# Shaping a nanobody for a helical site on a HEAT repeat protein

How does a binder cover a hydrophobic patch that has charged and polar groups all around it? Burying nonpolar surface is generally favorable, but a charge stripped of its water needs a new partner. That is the problem posed by this mostly helical site on a HEAT repeat domain-containing protein from a Clostridiaceae bacterium.

The target sequence: MFAVTVQKVEKWAQKKKINKLISKGLSSDNKEVRIAAISALGKCGDESAMHQLIGLLRDPDADIRCAVVEALGTMANPRSLEFVKQAMNNESDEKVREKAKWAVNQIREKIAKIEKE

The starting binder, a 112-residue nanobody: EVQLVESGGGLVQAGGSLRLSCVASGITLSNNLLAWYRQPPGNERDWVATIFREEPSYADSVKGRFTVSRDNAKNTLYLQMNSLEPEDTATYYCWDILNNIWGQGTLVTVSS

Every structure and outcome here comes from computation, with no laboratory measurement behind it. Residues are numbered sequentially along each chain, not by an antibody scheme, and CDR1, CDR2 and CDR3 are the nanobody's variable loops. Each variant is built on the best design so far, called the current lead, and compared with it.

## 1. L33M and N100L

Binder L33, in CDR1, rests against target I54 and F83, while N100, in CDR3, grazes target G55. Which direction does predicted affinity move with L33M and N100L?

Sharply downward, so the starting design remains the current lead. The variant cannot be placed reliably on the target, which leaves no contacts to interpret. Flexible methionine, the loss of a polar amide, or both could be responsible.

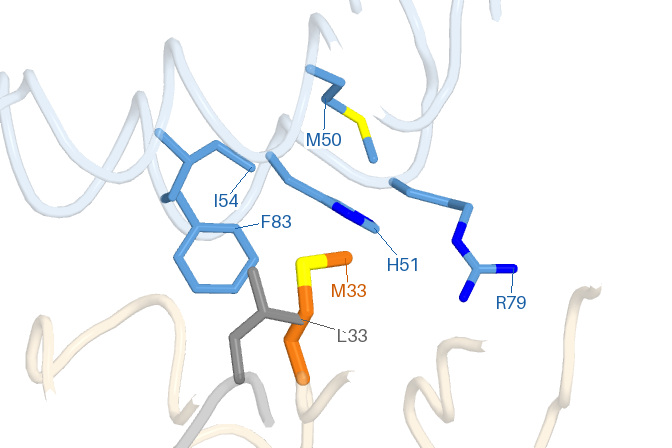
L33M near target M50, H51, I54, R79 and F83, with the old side chain in gray, the new one in orange and target residues in blue. Only one of the repeated predictions is pictured each time, with dashes for its possible hydrogen bonds; a bond that most other predictions lack is treated as absent in the text.

## 2. I97R

Binder I97, in CDR3, lies against target H51 and I54. Does I97R bring about stronger binding than that of the current lead?

No, predicted binding weakens greatly, and the replacement is dropped. No trustworthy complex emerges. Arginine is long and charged, so it plausibly fits poorly where a compact hydrocarbon meets the target's helix.

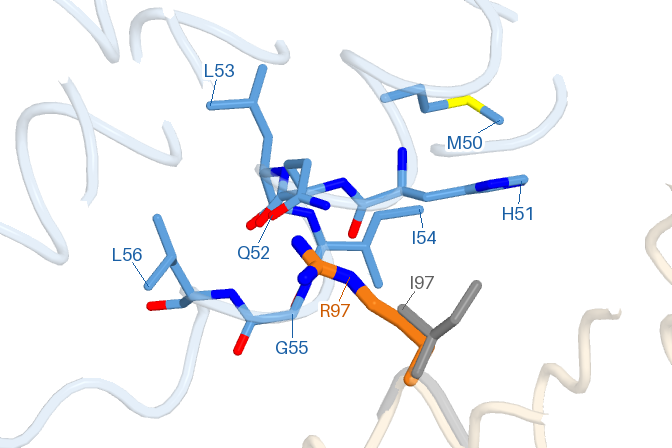
I97R, overlaid on the earlier design's pose, near target H51, I54 and G55.

## 3. L33E

Binder L33 touches two nonpolar target side chains, I54 and F83. What is the binding outcome of L33E?

A large predicted reduction, so leucine stays. The binding geometry becomes uncertain. A likely reason is that glutamate would have to shed water beside residues that offer its charge no compensation.

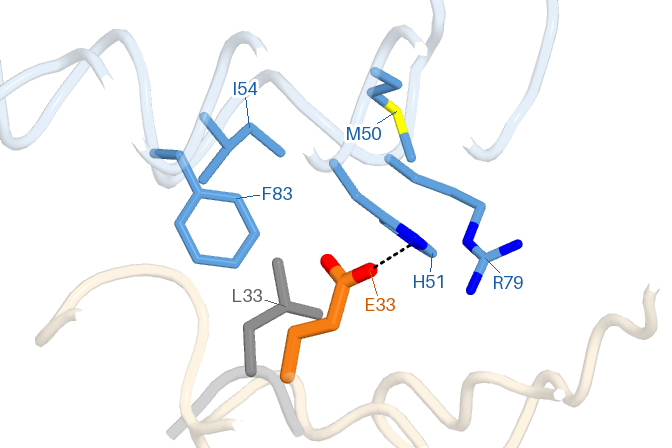
L33E beside target H51, I54, R79 and F83.

## 4. L98F

Binder L98, in CDR3, leans on target F83. Is the interaction with the target likely to be reinforced by L98F?

Yes, it is predicted to be reinforced, and L98F joins the current lead. F98 keeps the contact with target F83 and reaches I54, L57, R58 and Q86, while its backbone hydrogen-bonds to target R58. In the framework, binder Y37 trades its hydrogen bond to target S48 for simple contact. In this setting, the broader ring probably helps by covering surface that leucine leaves open.

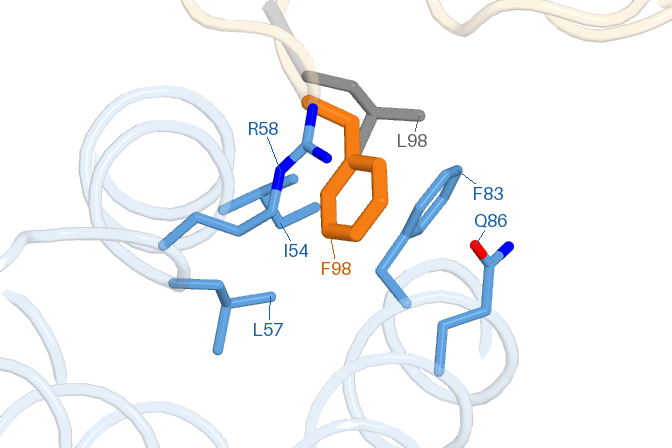
L98F among target I54, L57, R58, F83 and Q86.

## 5. A35R and F98I

Binder A35, in CDR1, only brushes target H51, whereas F98 spans target I54, L57, R58, F83 and Q86. Does the variant with A35R and F98I lose or gain affinity?

It is predicted to lose a great deal, and neither replacement is kept. Without a dependable structure, the cause stays open: arginine may crowd target H51, and isoleucine may give up surface that the ring covers.

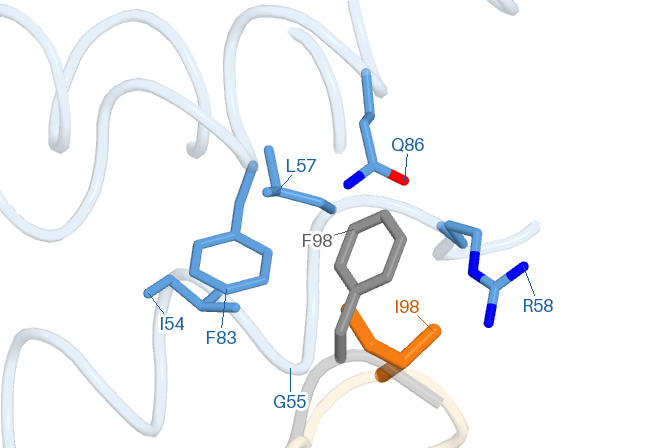
F98I, superimposed on the earlier design's pose, near target I54, L57, R58, F83 and Q86.

## 6. I97W

Binder I97 still sits against target H51 and I54. What happens to binding in the I97W variant?

It is expected to fall steeply, so isoleucine stays. The nanobody finds no convincing position on the target. Since both arginine and the largely nonpolar tryptophan fare badly here, size and shape probably matter as well as hydrophobicity.

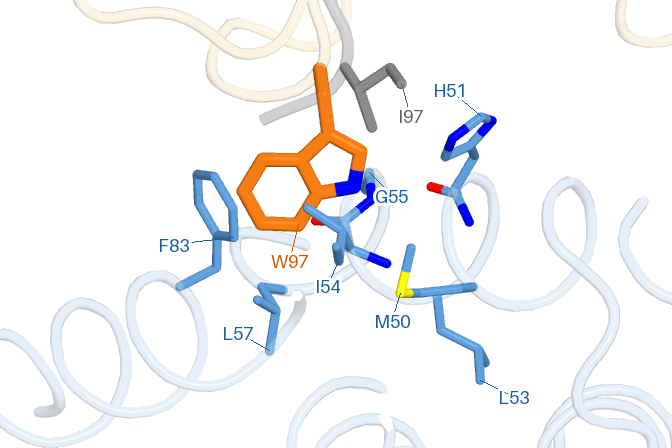
I97W, laid over the earlier design's pose, with target H51, I54, L57 and F83.

## 7. N100K

In the current lead, binder N100 lies against target G55 and hydrogen-bonds to its backbone. Which way does affinity move with N100K?

Far downward in the prediction, and the replacement is discarded. The modelled complex is too uncertain to inspect. A short amide may suit this close approach to the target's backbone better than a long, charged lysine does.

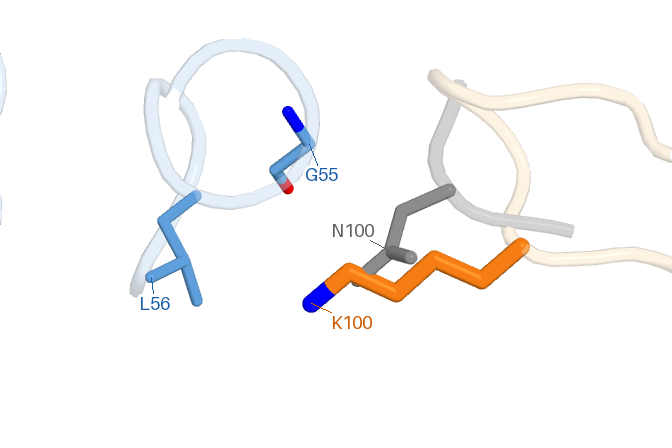
N100K next to target G55 and L56.

## 8. F52A and F98L

Binder F52, in CDR2, covers target E82 and F83, and F98 touches target I54, L57, R58, F83 and Q86. Do F52A and F98L bring about stronger binding?

No, computed binding weakens, and the current lead stands. A52 makes no lasting contact. L98 retains target F83 and the backbone hydrogen bond to target R58, but lacks the ring's reach. Binder N32 picks up target E82 and F83, apparently without making up the difference. Undoing L98F probably explains part of the loss, while alanine's share is unknown.

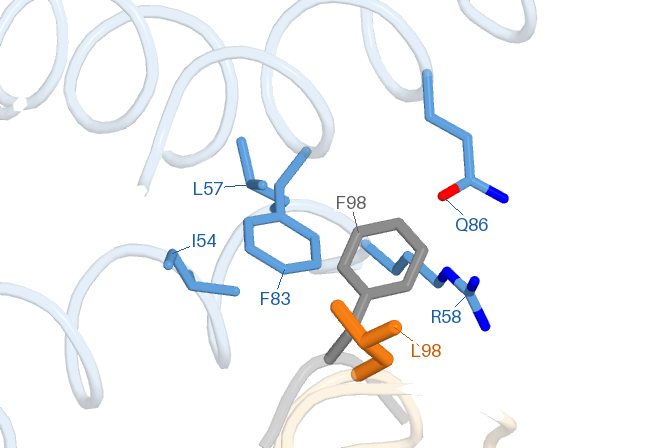
F98L facing target I54, L57, R58, F83 and Q86.

## 9. T50K and N99V

Binder T50, in CDR2, touches and hydrogen-bonds to target H51, while N99, in CDR3, hydrogen-bonds to target R58. What is the outcome for binding of T50K with N99V?

A large modelled reduction, so both are set aside. No reliable arrangement of the two proteins appears. Valine's side chain cannot form hydrogen bonds, and lysine would bring positive charge near target R79, so either could contribute.

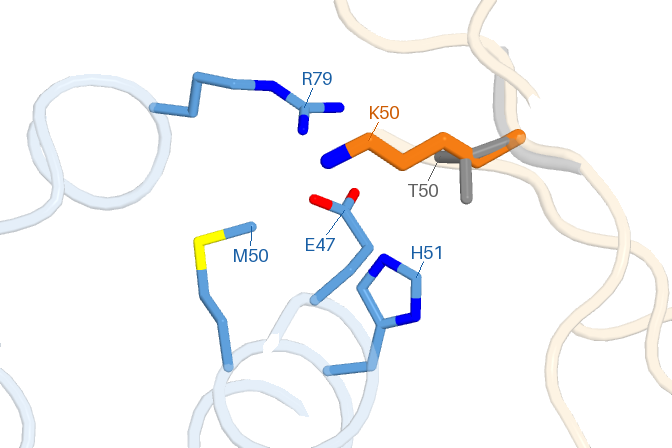
T50K, placed on the earlier design's pose, near target E47, M50, H51 and R79.

## 10. L33S and I97P

Binder L33 and I97 both touch target I54, and they also meet target F83 and H51, respectively. Are L33S and I97P likely to reinforce the interaction?

No, it is predicted to be severely undermined, and the current lead is unchanged. How this variant would sit is unresolved. Serine removes nonpolar surface and proline restricts the backbone, so the pair may disturb the fit around target I54 from both loops.

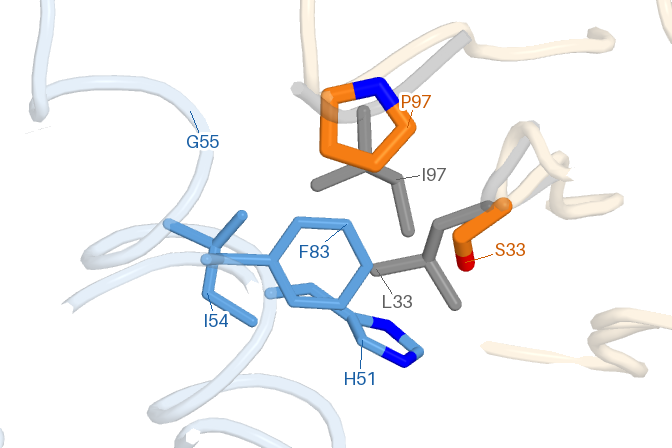
I97P and L33S, overlaid on the earlier design's pose, with target H51, I54, G55 and F83.

## 11. S57E and I97G

Binder S57, in CDR2, skims target E47 and R79, while I97 presses on target H51 and I54. Does the variant with S57E and I97G gain or lose affinity?

It loses heavily in the prediction and is not carried forward. E57 forms a salt bridge with target R79, which binder F52 now also touches, but G97 scarcely reaches target I54 and F83. Binder W47 loses target H51, and binder F98 loses target I54 and L57. Removing the isoleucine side chain may loosen its neighbors more than a new ion pair can offset.

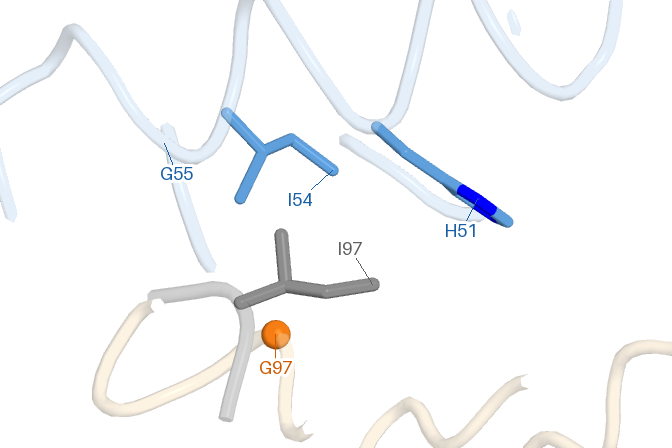
I97G beside target H51, I54 and G55.

## 12. F52Y and N99D

Binder F52 contacts target E82 and F83, and N99 hydrogen-bonds to target R58. What happens to binding with F52Y and N99D?

It is predicted to stay about the same, so the current lead is retained. D99 makes a salt bridge with target R58. Y52 keeps target F83 but not E82, and binder R53 loses its salt bridge to that glutamate. The gains and losses may simply cancel.

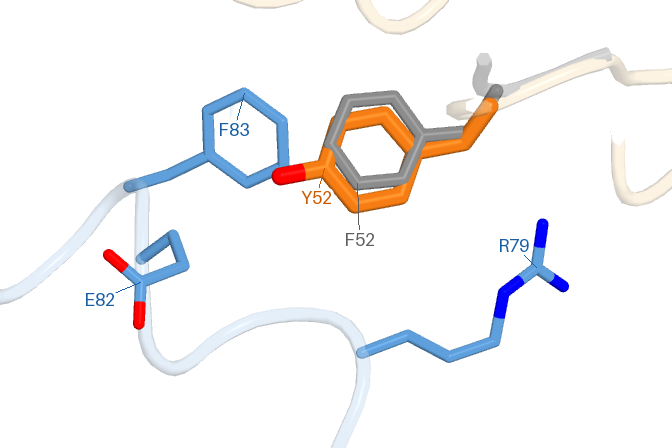
F52Y alongside target R79, E82 and F83.

## 13. T50S and N100V

Binder T50 touches and hydrogen-bonds to target H51, and N100 engages target G55 and its backbone. In which direction do T50S and N100V move affinity?

Steeply downward, as computed, and neither is adopted. There is no credible bound structure to explain why. Serine keeps a hydroxyl but loses a methyl group, while valine cannot reproduce the amide's hydrogen bond. The result fits the sensitivity seen with N100K, though it does not clear T50S.

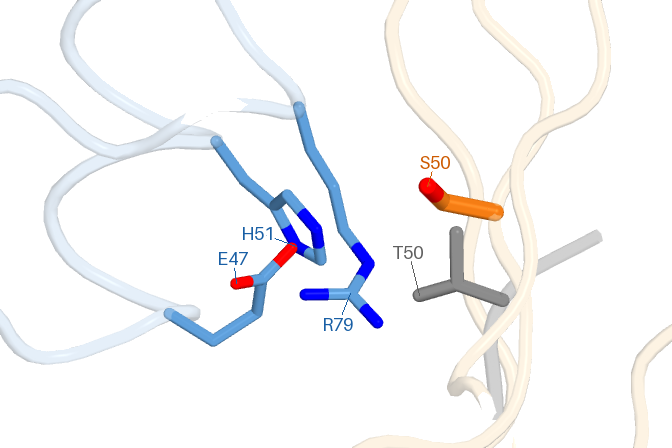
T50S near target E47, H51 and R79.

## 14. T50D and F52Y

Binder T50 engages target H51, and nearby F52 lies across target E82 and F83. Do T50D and F52Y produce stronger binding than that of the current lead?

Yes, stronger binding is predicted, and both are carried forward. D50 preserves the contact and hydrogen bond with target H51 and adds a salt bridge to target R79, despite sitting near the target's negatively charged E47. Y52 rests on target F83. Elsewhere, binder E44 gains contact with target S23, binder L33 and Y37 lose their respective contacts with target I54 and S48, and binder R53 loses its salt bridge to target E82.

The new ion pair is a plausible source of the gain, but neither replacement is tested alone.

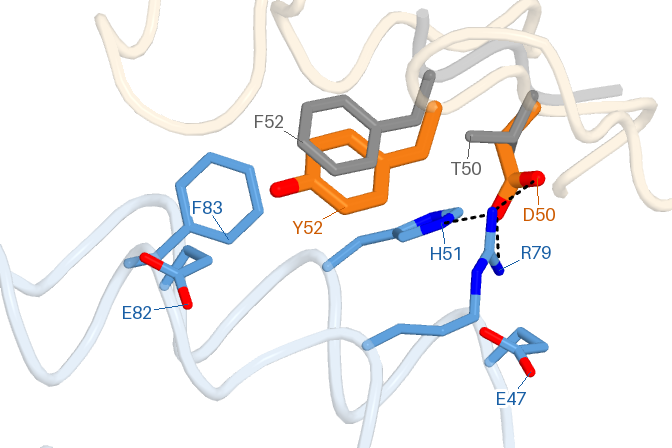
T50D and F52Y with target E47, H51, R79, E82 and F83.

## 15. L33F and F98I

Binder L33 now rests only on target F83, while F98 still covers target I54, L57, R58, F83 and Q86. What binding outcome follows from L33F and F98I?

A large predicted reduction, so the current lead holds. F33 touches target M50, H51, I54 and F83, and binder Y52 and R53 gain a hydrogen bond and a salt bridge, respectively, to target E82. However, I98 keeps only target F83, and binder N100 loses its hydrogen bond to target G55. The contacts alone do not explain so large a drop, although a bulkier residue 33 might unseat CDR3.

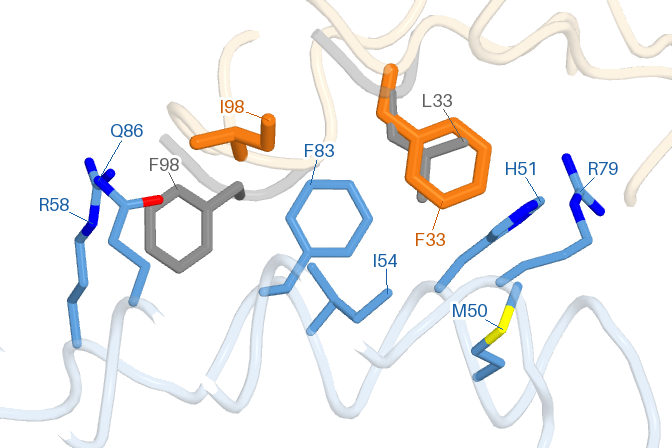
L33F and F98I among target M50, H51, I54, R58, F83 and Q86.

## 16. R53H and F98P

Binder R53, in CDR2, now makes only glancing contact with target E82, and F98 spreads over target I54, L57, R58, F83 and Q86. Is the interaction likely to be reinforced by R53H and F98P?

Yes, the prediction is for a stronger interaction, and both enter the current lead. H53 hydrogen-bonds to target E82, while P98 touches only target F83. Binder N32 gains a hydrogen bond to target E82 and settles against target E82 and F83.

The broad ring at position 98 is therefore dispensable in this combination. Proline may steady CDR3, or the new bonds to target E82 may outweigh the lost surface, but the credit cannot be divided.

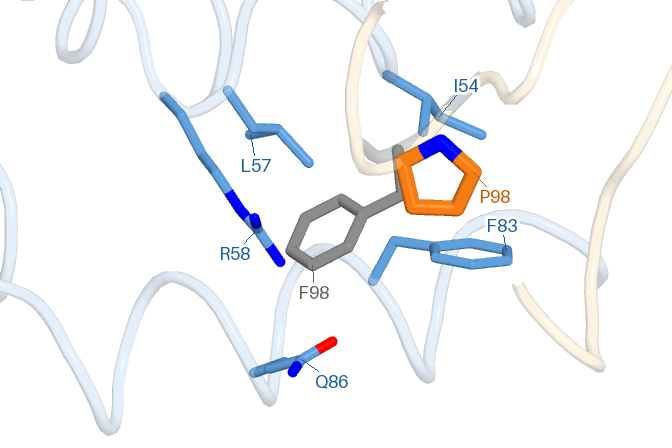
F98P near target I54, L57, R58, F83 and Q86.

## 17. N32I and L33I

In CDR1, binder N32 hydrogen-bonds to target E82 and touches both it and F83, while L33 also meets target F83. Does the variant with N32I and L33I lose or gain affinity?

It loses predicted affinity, and both replacements are dropped. The isoleucines keep the same neighbors, but the hydrogen bond from position 32 disappears. Placing a hydrocarbon beside a carboxylate may be the cost, though altered branching at position 33 could also matter.

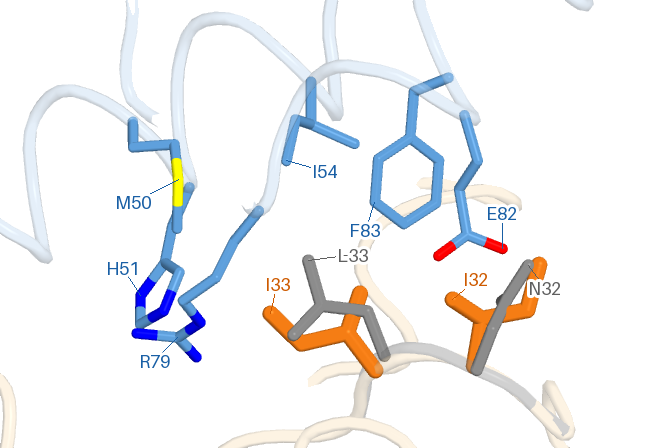
L33I and N32I beside target H51, I54, R79, E82 and F83.

## The resulting design and what the target favors

The best design overall carries T50D, F52Y, R53H and L98P relative to the start. It is predicted to bind far better than the starting nanobody, and its interface is modelled with confidence.

Its sequence: EVQLVESGGGLVQAGGSLRLSCVASGITLSNNLLAWYRQPPGNERDWVADIYHEEPSYADSVKGRFTVSRDNAKNTLYLQMNSLEPEDTATYYCWDIPNNIWGQGTLVTVSS

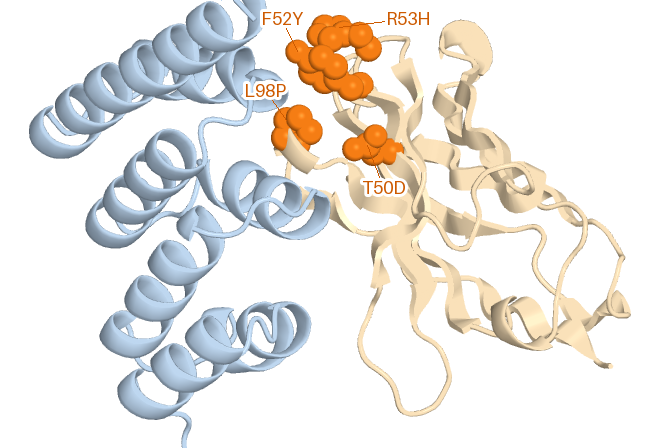
The whole final complex, with the target in pale blue, the binder in pale orange and side chains that differ from the start as orange spheres.

At the center of the site, the predictions favor medium-sized aliphatic side chains: binder I97 against target H51 and I54, and binder L33 against target F83. Binder Y37, W47 and W95 also surround target H51, although no variant tests them. Position 98 depends on context, with phenylalanine preferred to leucine on its own and proline favored alongside H53.

Around the edge, the predictions favor matched polar partners. Binder D50 links target H51 and R79. Binder N32, Y52 and H53 all hydrogen-bond to target E82 in the final model, with the tyrosine ring lying against target R79 and F83. Binder N100 offers a short amide to the backbone of target G55, and N99 meets target R58, where aspartate also appears tolerable.

The predictions argue against a charged or very bulky residue at position 97, glutamate at 33 and lysine at 100. Less directly, paired replacements warn against shrinking 33, 52 or 97, and against exchanging the hydrogen-bonding asparagines for hydrocarbons.